Researcher: The target is a PBS lyase HEAT domain repeat protein from Nostoc, possibly just one domain of it.

Target sequence: MHDWQYFFNHDRSDLNQGIYRIFEPEWKAEIVHWFSQKDVAKEQKEDFIQALIDCDDGCGDFYRYRAYFLAAEALSQFPECSLGDAIVEQLLKWSYAYFRQDKRDWQILPKPLVKTARKTLELTDRKRVIAAFVHLVHTTESRSILRVAAEKLGTLDPGNKSAIKVLFFGL

The starting design is a 65-residue minibinder: MSEVLRRLKSLKREILALDFIVEDEDLPSEVRERLRAILIRMGVQVKAAIEEAEAADAAEEEEQQ

The predicted pose of the binder on its target:
Amino acid sequence: MHDWQYFFNHDRSDLNQGIYRIFEPEWKAEIVHWFSQKDVAKEQKEDFIQALIDCDDGCGDFYRYRAYFLAAEALSQFPECSLGDAIVEQLLKWSYAYFRQDKRDWQILPKPLVKTARKTLELTDRKRVIAAFVHLVHTTESRSILRVAAEKLGTLDPGNKSAIKVLFFGL
Amino acid sequence: MSEVLRRLKSLKREILALDFIVEDEDLPSEVRERLRAILIRMGVQVKAAIEEAEAADAAEEEEQQ
């Protein structure tokens, strides 16, 4: 098996290299499986996740978001990741919290990127996703986001009290 | 300069959207590869333009001291 640093030896200054190796189709399943292996040290898994979420692709974020999505998928096989809550929370923000008042850095994301973020929520650590939706339901000031989040939460976690309060009691 | 920066960031978002569309669409491999190469080059140029505009805005703010 390749050392994970292999995937970051892409020469970012050479625009003719084409696709970063990490996003070639044959590698995704092997990478996600690697995170499930018990003989791989936790520190190595943590370092790879950190490199994915900090990816600076040199080409206008073409691979930055994809690397982040790959890190989120890896959480399904590596739920003990120390960055897991932060990753899922960021993914939720890209999926449902288009404009936040708390930072000027928040911009409307392109619809295809939002779609991919929402698909990635179905592939990441399910327990963390449920917890993140519960938090979003309790903290959002947007009624449209609240309704969508509560509906999604009710589907992901049938009988969830936070979802029931919103959907059936108008809270 | 603020309007230029705003428009460049909007352009970056559209290029990024196209990147995701090209990946998801059922395109011939050769066409997908050529489009991705073009979009990557556009992304690099727009990133450079954004950095230039940000530097110009920062210089203006310092001169207003």

Where does it sit?

Modeller: Its two helices cover a site that includes target L15, the C59 to D61 loop, helical F62, Y63, Y65, R66 and F69, and a stretch from P110 to T116. The structures are computed, and each effect on binding is a computational prediction, not an experimental measurement.

Researcher: What does E23K+L39F do?

Modeller: It ranks about level with the start, which stays the current lead. Binder position 23, on helix 1, lies against target R66 with either charge. On helix 2, the phenylalanine only grazes target F62, where leucine makes firmer contact.

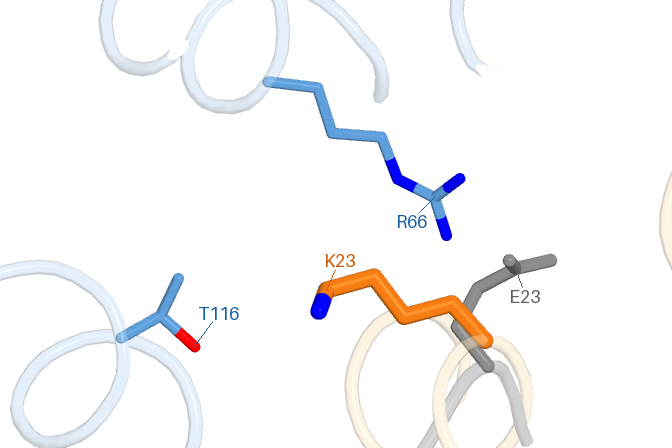
E23K near target R66 and T116, with the old side chain gray, the new one orange and target residues blue. Each close-up shows one of several predicted models, with close polar atoms joined by dashes; the description keeps to bonds found in a majority of the models.

Researcher: And K9H, on helix 1?

Modeller: The rank is essentially unchanged, so it is not kept. Neither side chain makes lasting contact with the target.

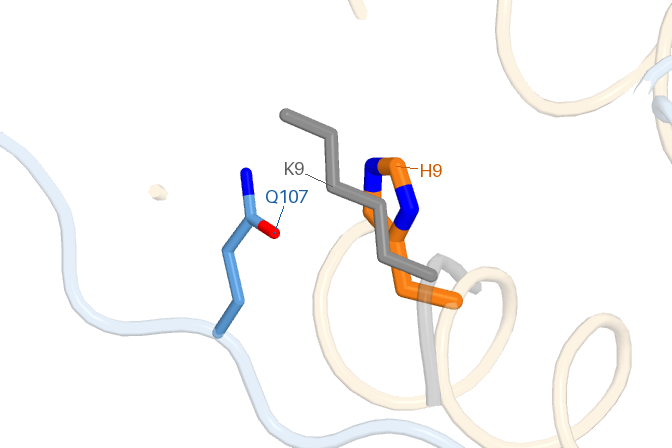
K9H near target Q107.

Researcher: What about R13L+E33R+I40M?

Modeller: A predicted gain, and this becomes the current lead. On helix 1, L13 trades arginine's contact with target I108 for Y65 and P110, rings that suit a nonpolar partner. On helix 2, M40 keeps target C59, F62 and Y63 and also reaches L15, while position 33 stays clear of the target. Better hydrophobic packing is a plausible cause, but no single mutation can take the credit.

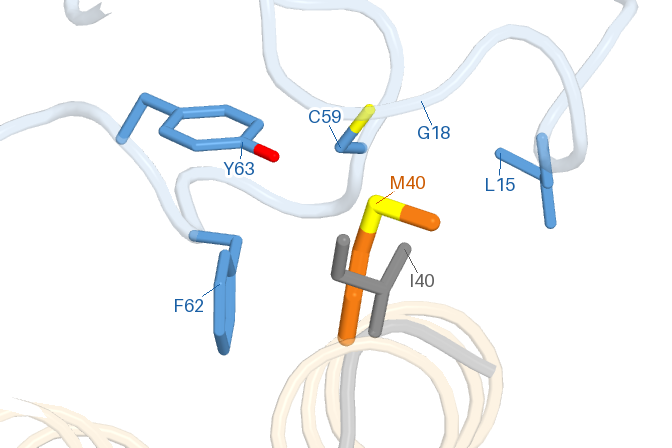
I40M among target L15, C59, F62 and Y63.

Researcher: How does K12Q+A17D+M40Y fare?

Modeller: It probably ranks worse, and is set aside. On helix 1, Q12 gives up the salt bridge to target D61, and D17 puts a charge against target P110 and P112. Y40 hydrogen-bonds to target H10 but leaves L15 and F62. Any of these could be costly.

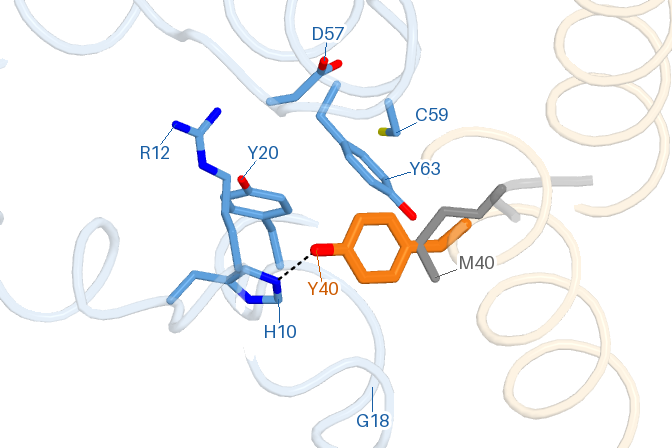
M40Y among target H10, Y20, C59 and Y63.

Researcher: And L13T+E23A+K47L?

Modeller: A large predicted loss, so the current lead stands. The mutations shrink the side chain facing target Y65 and P110 and remove the charges paired with target R66 and, from helix 2, D61. The calculation cannot place this binder reliably, so there are no new contacts to interpret.

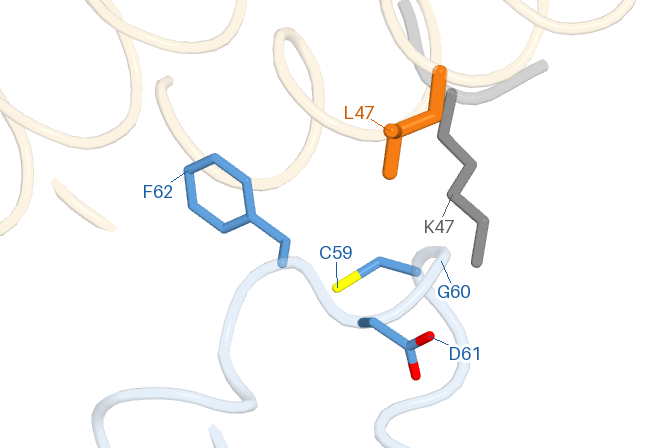
K47L near target C59, G60, D61 and F62.

Researcher: What happens with E23T+D24E+M40V?

Modeller: The calculation disfavors it, and it is dropped. T23 replaces the salt bridge to target R66 with a hydrogen bond, and neighboring position 24 still only skims the target. The shorter V40 loses target L15 and Y63, suggesting that reach matters there.

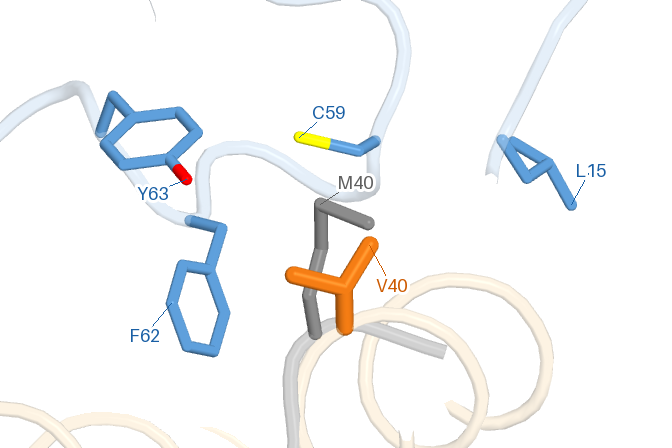
M40V among target L15, C59, F62 and Y63.

Researcher: What about L16I alone?

Modeller: It ranks higher and takes over as the current lead. This helix 1 residue keeps target F62 and Y65 and adds L113. Isoleucine is the same size as leucine but branches nearer the backbone, a shape that appears to fit this hydrophobic patch better.

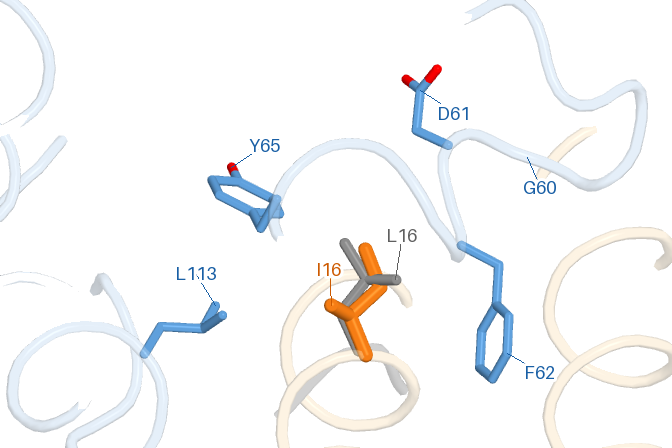
L16I beside target F62, Y65 and L113.

Researcher: And E23N+R36K+L39Q?

Modeller: That design ranks lower and is not carried forward. N23 hardly reaches target R66. On helix 2, K36 gains a salt bridge to target E24 but loses arginine's hydrogen bond to the target F23 backbone. Q39 sets a polar amide against target F62, possibly a poorer match than leucine.

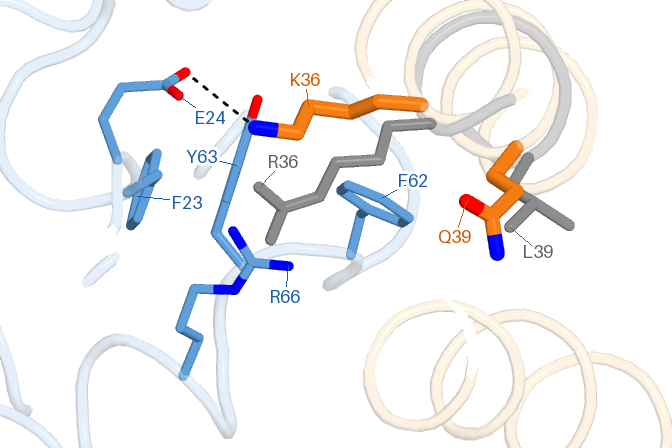
R36K+L39Q near target F23, E24, F62 and R66.

Researcher: How about D19Y+F20W+R36F?

Modeller: It ranks far worse, leaving the current lead in place. On helix 1, Y19 hydrogen-bonds to target Y63, but the salt bridge and backbone hydrogen bond to target R66 are gone. W20 meets the same target residues as phenylalanine, and F36 loses its hold on the target. The lost polar links may explain it, though tryptophan's bulk could contribute.

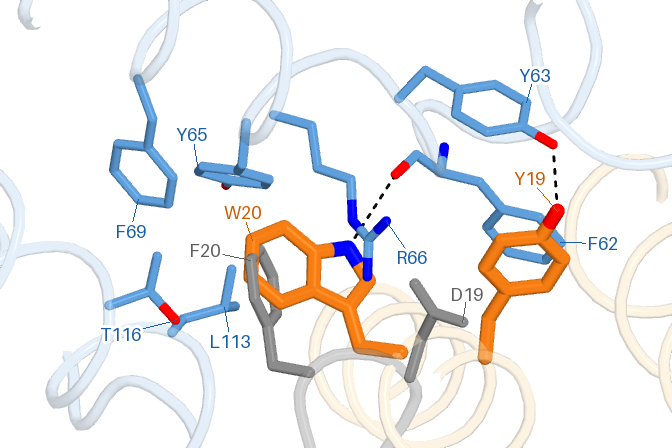
D19Y+F20W among target F62, Y63, R66, F69 and L113.

Researcher: And I15A+F20L+E23S?

Modeller: Strongly disfavored, and also discarded. On helix 1, A15 still meets target F62, but L20 loses target Y65 and S23 only brushes target R66. Binder D19 also loses its backbone hydrogen bond to that arginine. The smaller side chains may leave this region underfilled.

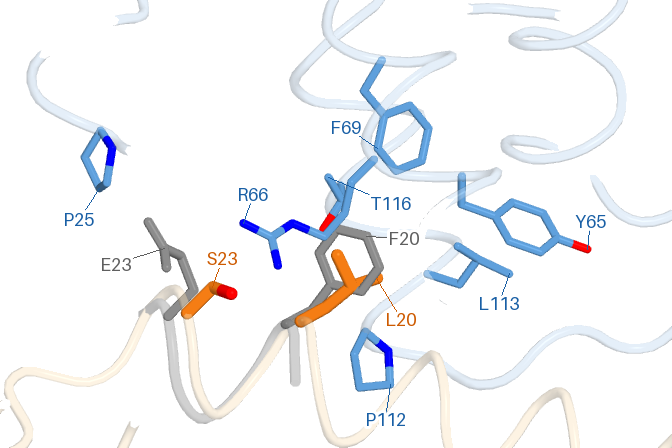
F20L+E23S near target Y65, R66, F69 and L113.

Researcher: What does K47A do?

Modeller: It is favored by the calculation, making it the current lead. The lysine is no longer paired with target D61 by this stage, and alanine keeps its contact with target G60. Binder V44 regains target L15, while binder K12 swaps its D61 salt bridge for a hydrogen bond to the G60 backbone. A small side chain may let helix 2 settle against this loop.

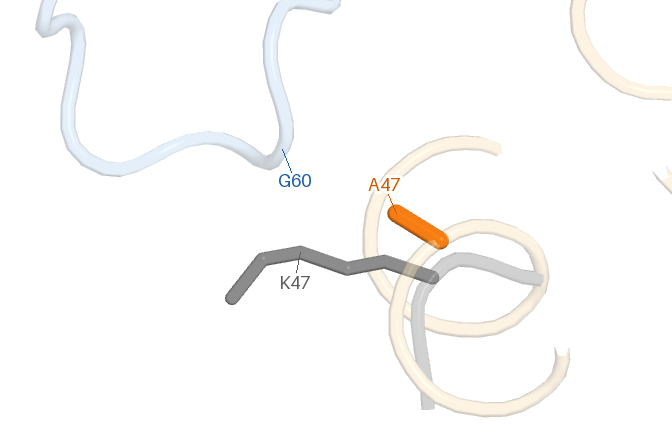
K47A beside target G60.

Researcher: And R41L+V44M, both on helix 2?

Modeller: The calculation sees no real difference, so neither is kept. Position 41 stays at the fringe, brushing target L15 instead of N16. M44 holds target C59 but loses L15, so the extra length brings no evident benefit.

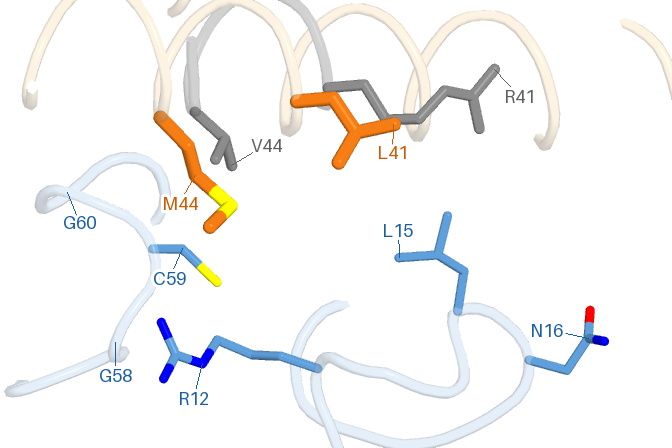
R41L+V44M near target L15, N16 and C59.

Researcher: What about I15L?

Modeller: Effectively a tie, and I15 stays. Both side chains only skim target F62, which may be why branching matters less here than at binder position 16.

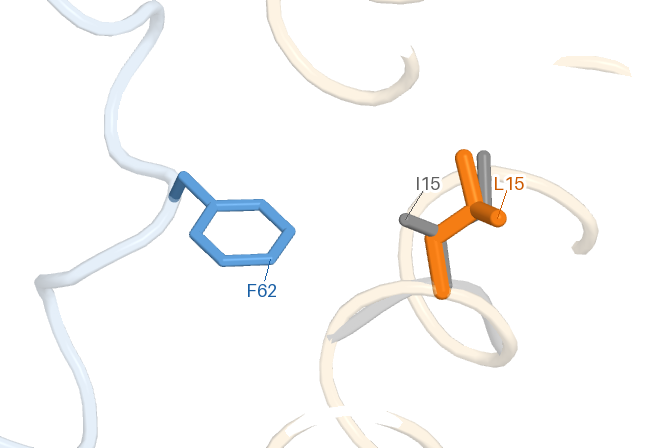
I15L beside target F62.

Researcher: And M1E+K12F?

Modeller: This design ranks better and is now the current lead. Position 1, at the binder's tip, stays off the target. F12 exchanges the hydrogen bond to target G60 for ring contact with target F62, and binder R33 gains salt bridges to target E24 and E26. The aromatic pairing is the likelier cause, though it is not isolated.

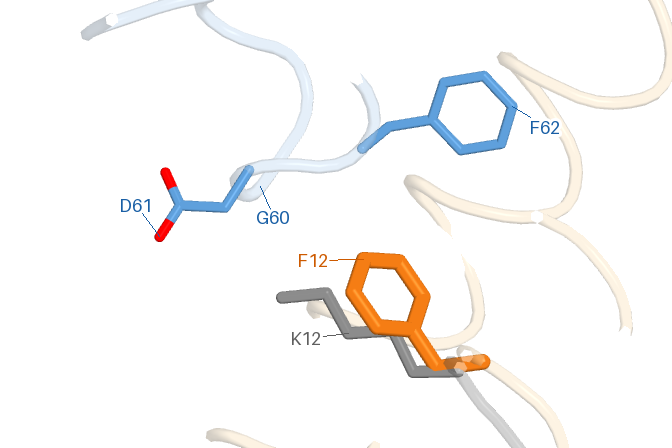
K12F near target G60, D61 and F62.

Researcher: What does F20D do?

Modeller: It brings a large predicted loss and is not adopted. Phenylalanine lies against target R66, F69, L113 and T116. Aspartate forms a salt bridge to R66 and a hydrogen bond to T116, but loses F69. Those polar links apparently cannot replace a broad ring in a largely hydrophobic pocket.

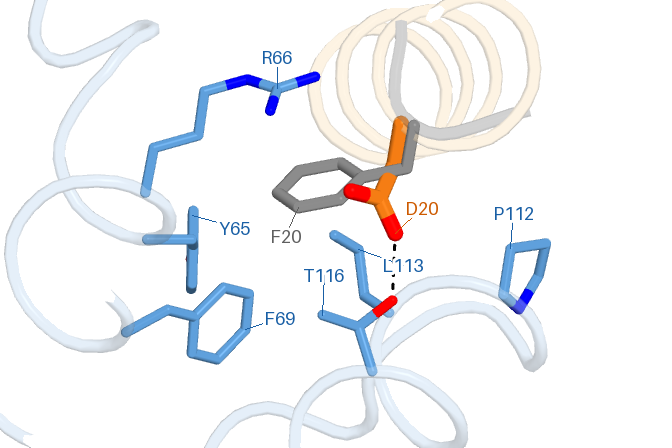
F20D among target R66, F69, L113 and T116.

Researcher: And F20I+L39Q?

Modeller: It ranks far lower, so the current lead holds. I20 retains only target L113, while position 39 just grazes target F62 before and after. That points to position 20, where being hydrophobic seems insufficient without the ring's reach.

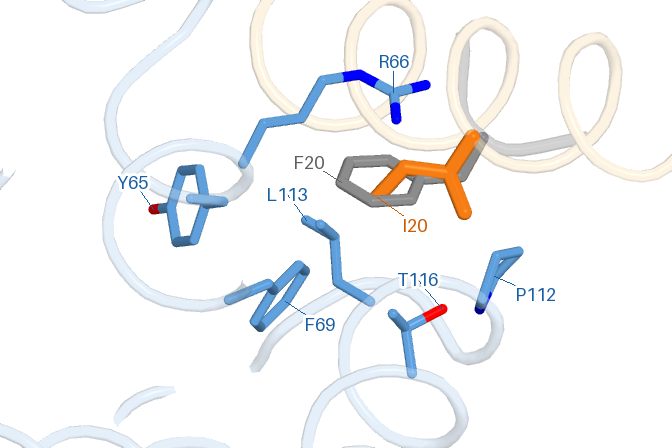
F20I among target R66, F69, L113 and T116.

Researcher: What about E23V?

Modeller: The ranking hardly moves, and E23 stays. Valine still touches target P25 and R66 without the salt bridge, so that charge pair looks dispensable. Binder R36 also picks up target E24 as binder R33 loses its salt bridges.

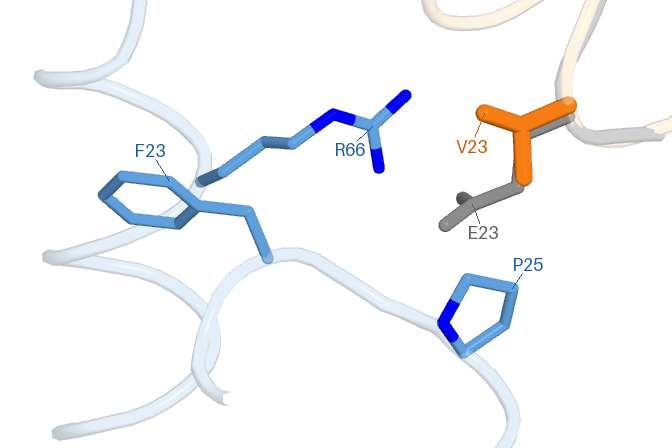
E23V near target F23, P25 and R66.

Researcher: Which design is best overall?

Modeller: The one carrying M1E+K12F+R13L+L16I+E33R+I40M+K47A. It ranks far better than the start, with a confidently predicted interface.

Final sequence: ESEVLRRLKSLFLEIIALDFIVEDEDLPSEVRRRLRAILMRMGVQVAAAIEEAEAADAAEEEEQQ

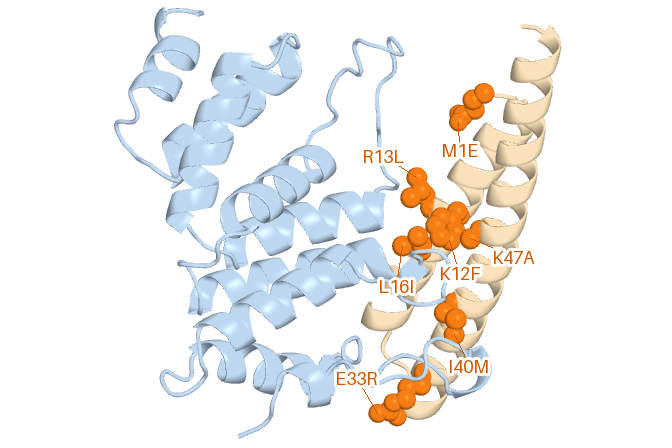
The whole final complex, with the target pale blue, the binder pale orange and side chains that differ from the start as orange spheres.

Researcher: What does this target want from a binder?

Modeller: The predictions favor a hydrophobic face on helix 1, most clearly phenylalanine at 20, against target R66, F69, L113 and T116, and isoleucine at 16, against target F62, Y65 and L113. On helix 2, they favor alanine over lysine at 47, beside target G60.

With less certainty, because these changed in groups, they favor an aromatic ring at 12 against target F62, leucine at 13 against target Y65 and P110, and a long, flexible, nonpolar side chain at 40 reaching target L15 and Y63. The same caution applies to keeping binder D19 paired with target R66, and binder R36 bonded to the target F23 backbone.

Binder positions 9, 15 and 23 tolerate some change. The predictions argue against a charge or a smaller side chain at 20, and possibly against a charge at 17, beside the target's prolines. A new salt bridge or hydrogen bond is not expected to repay the loss of central hydrophobic packing.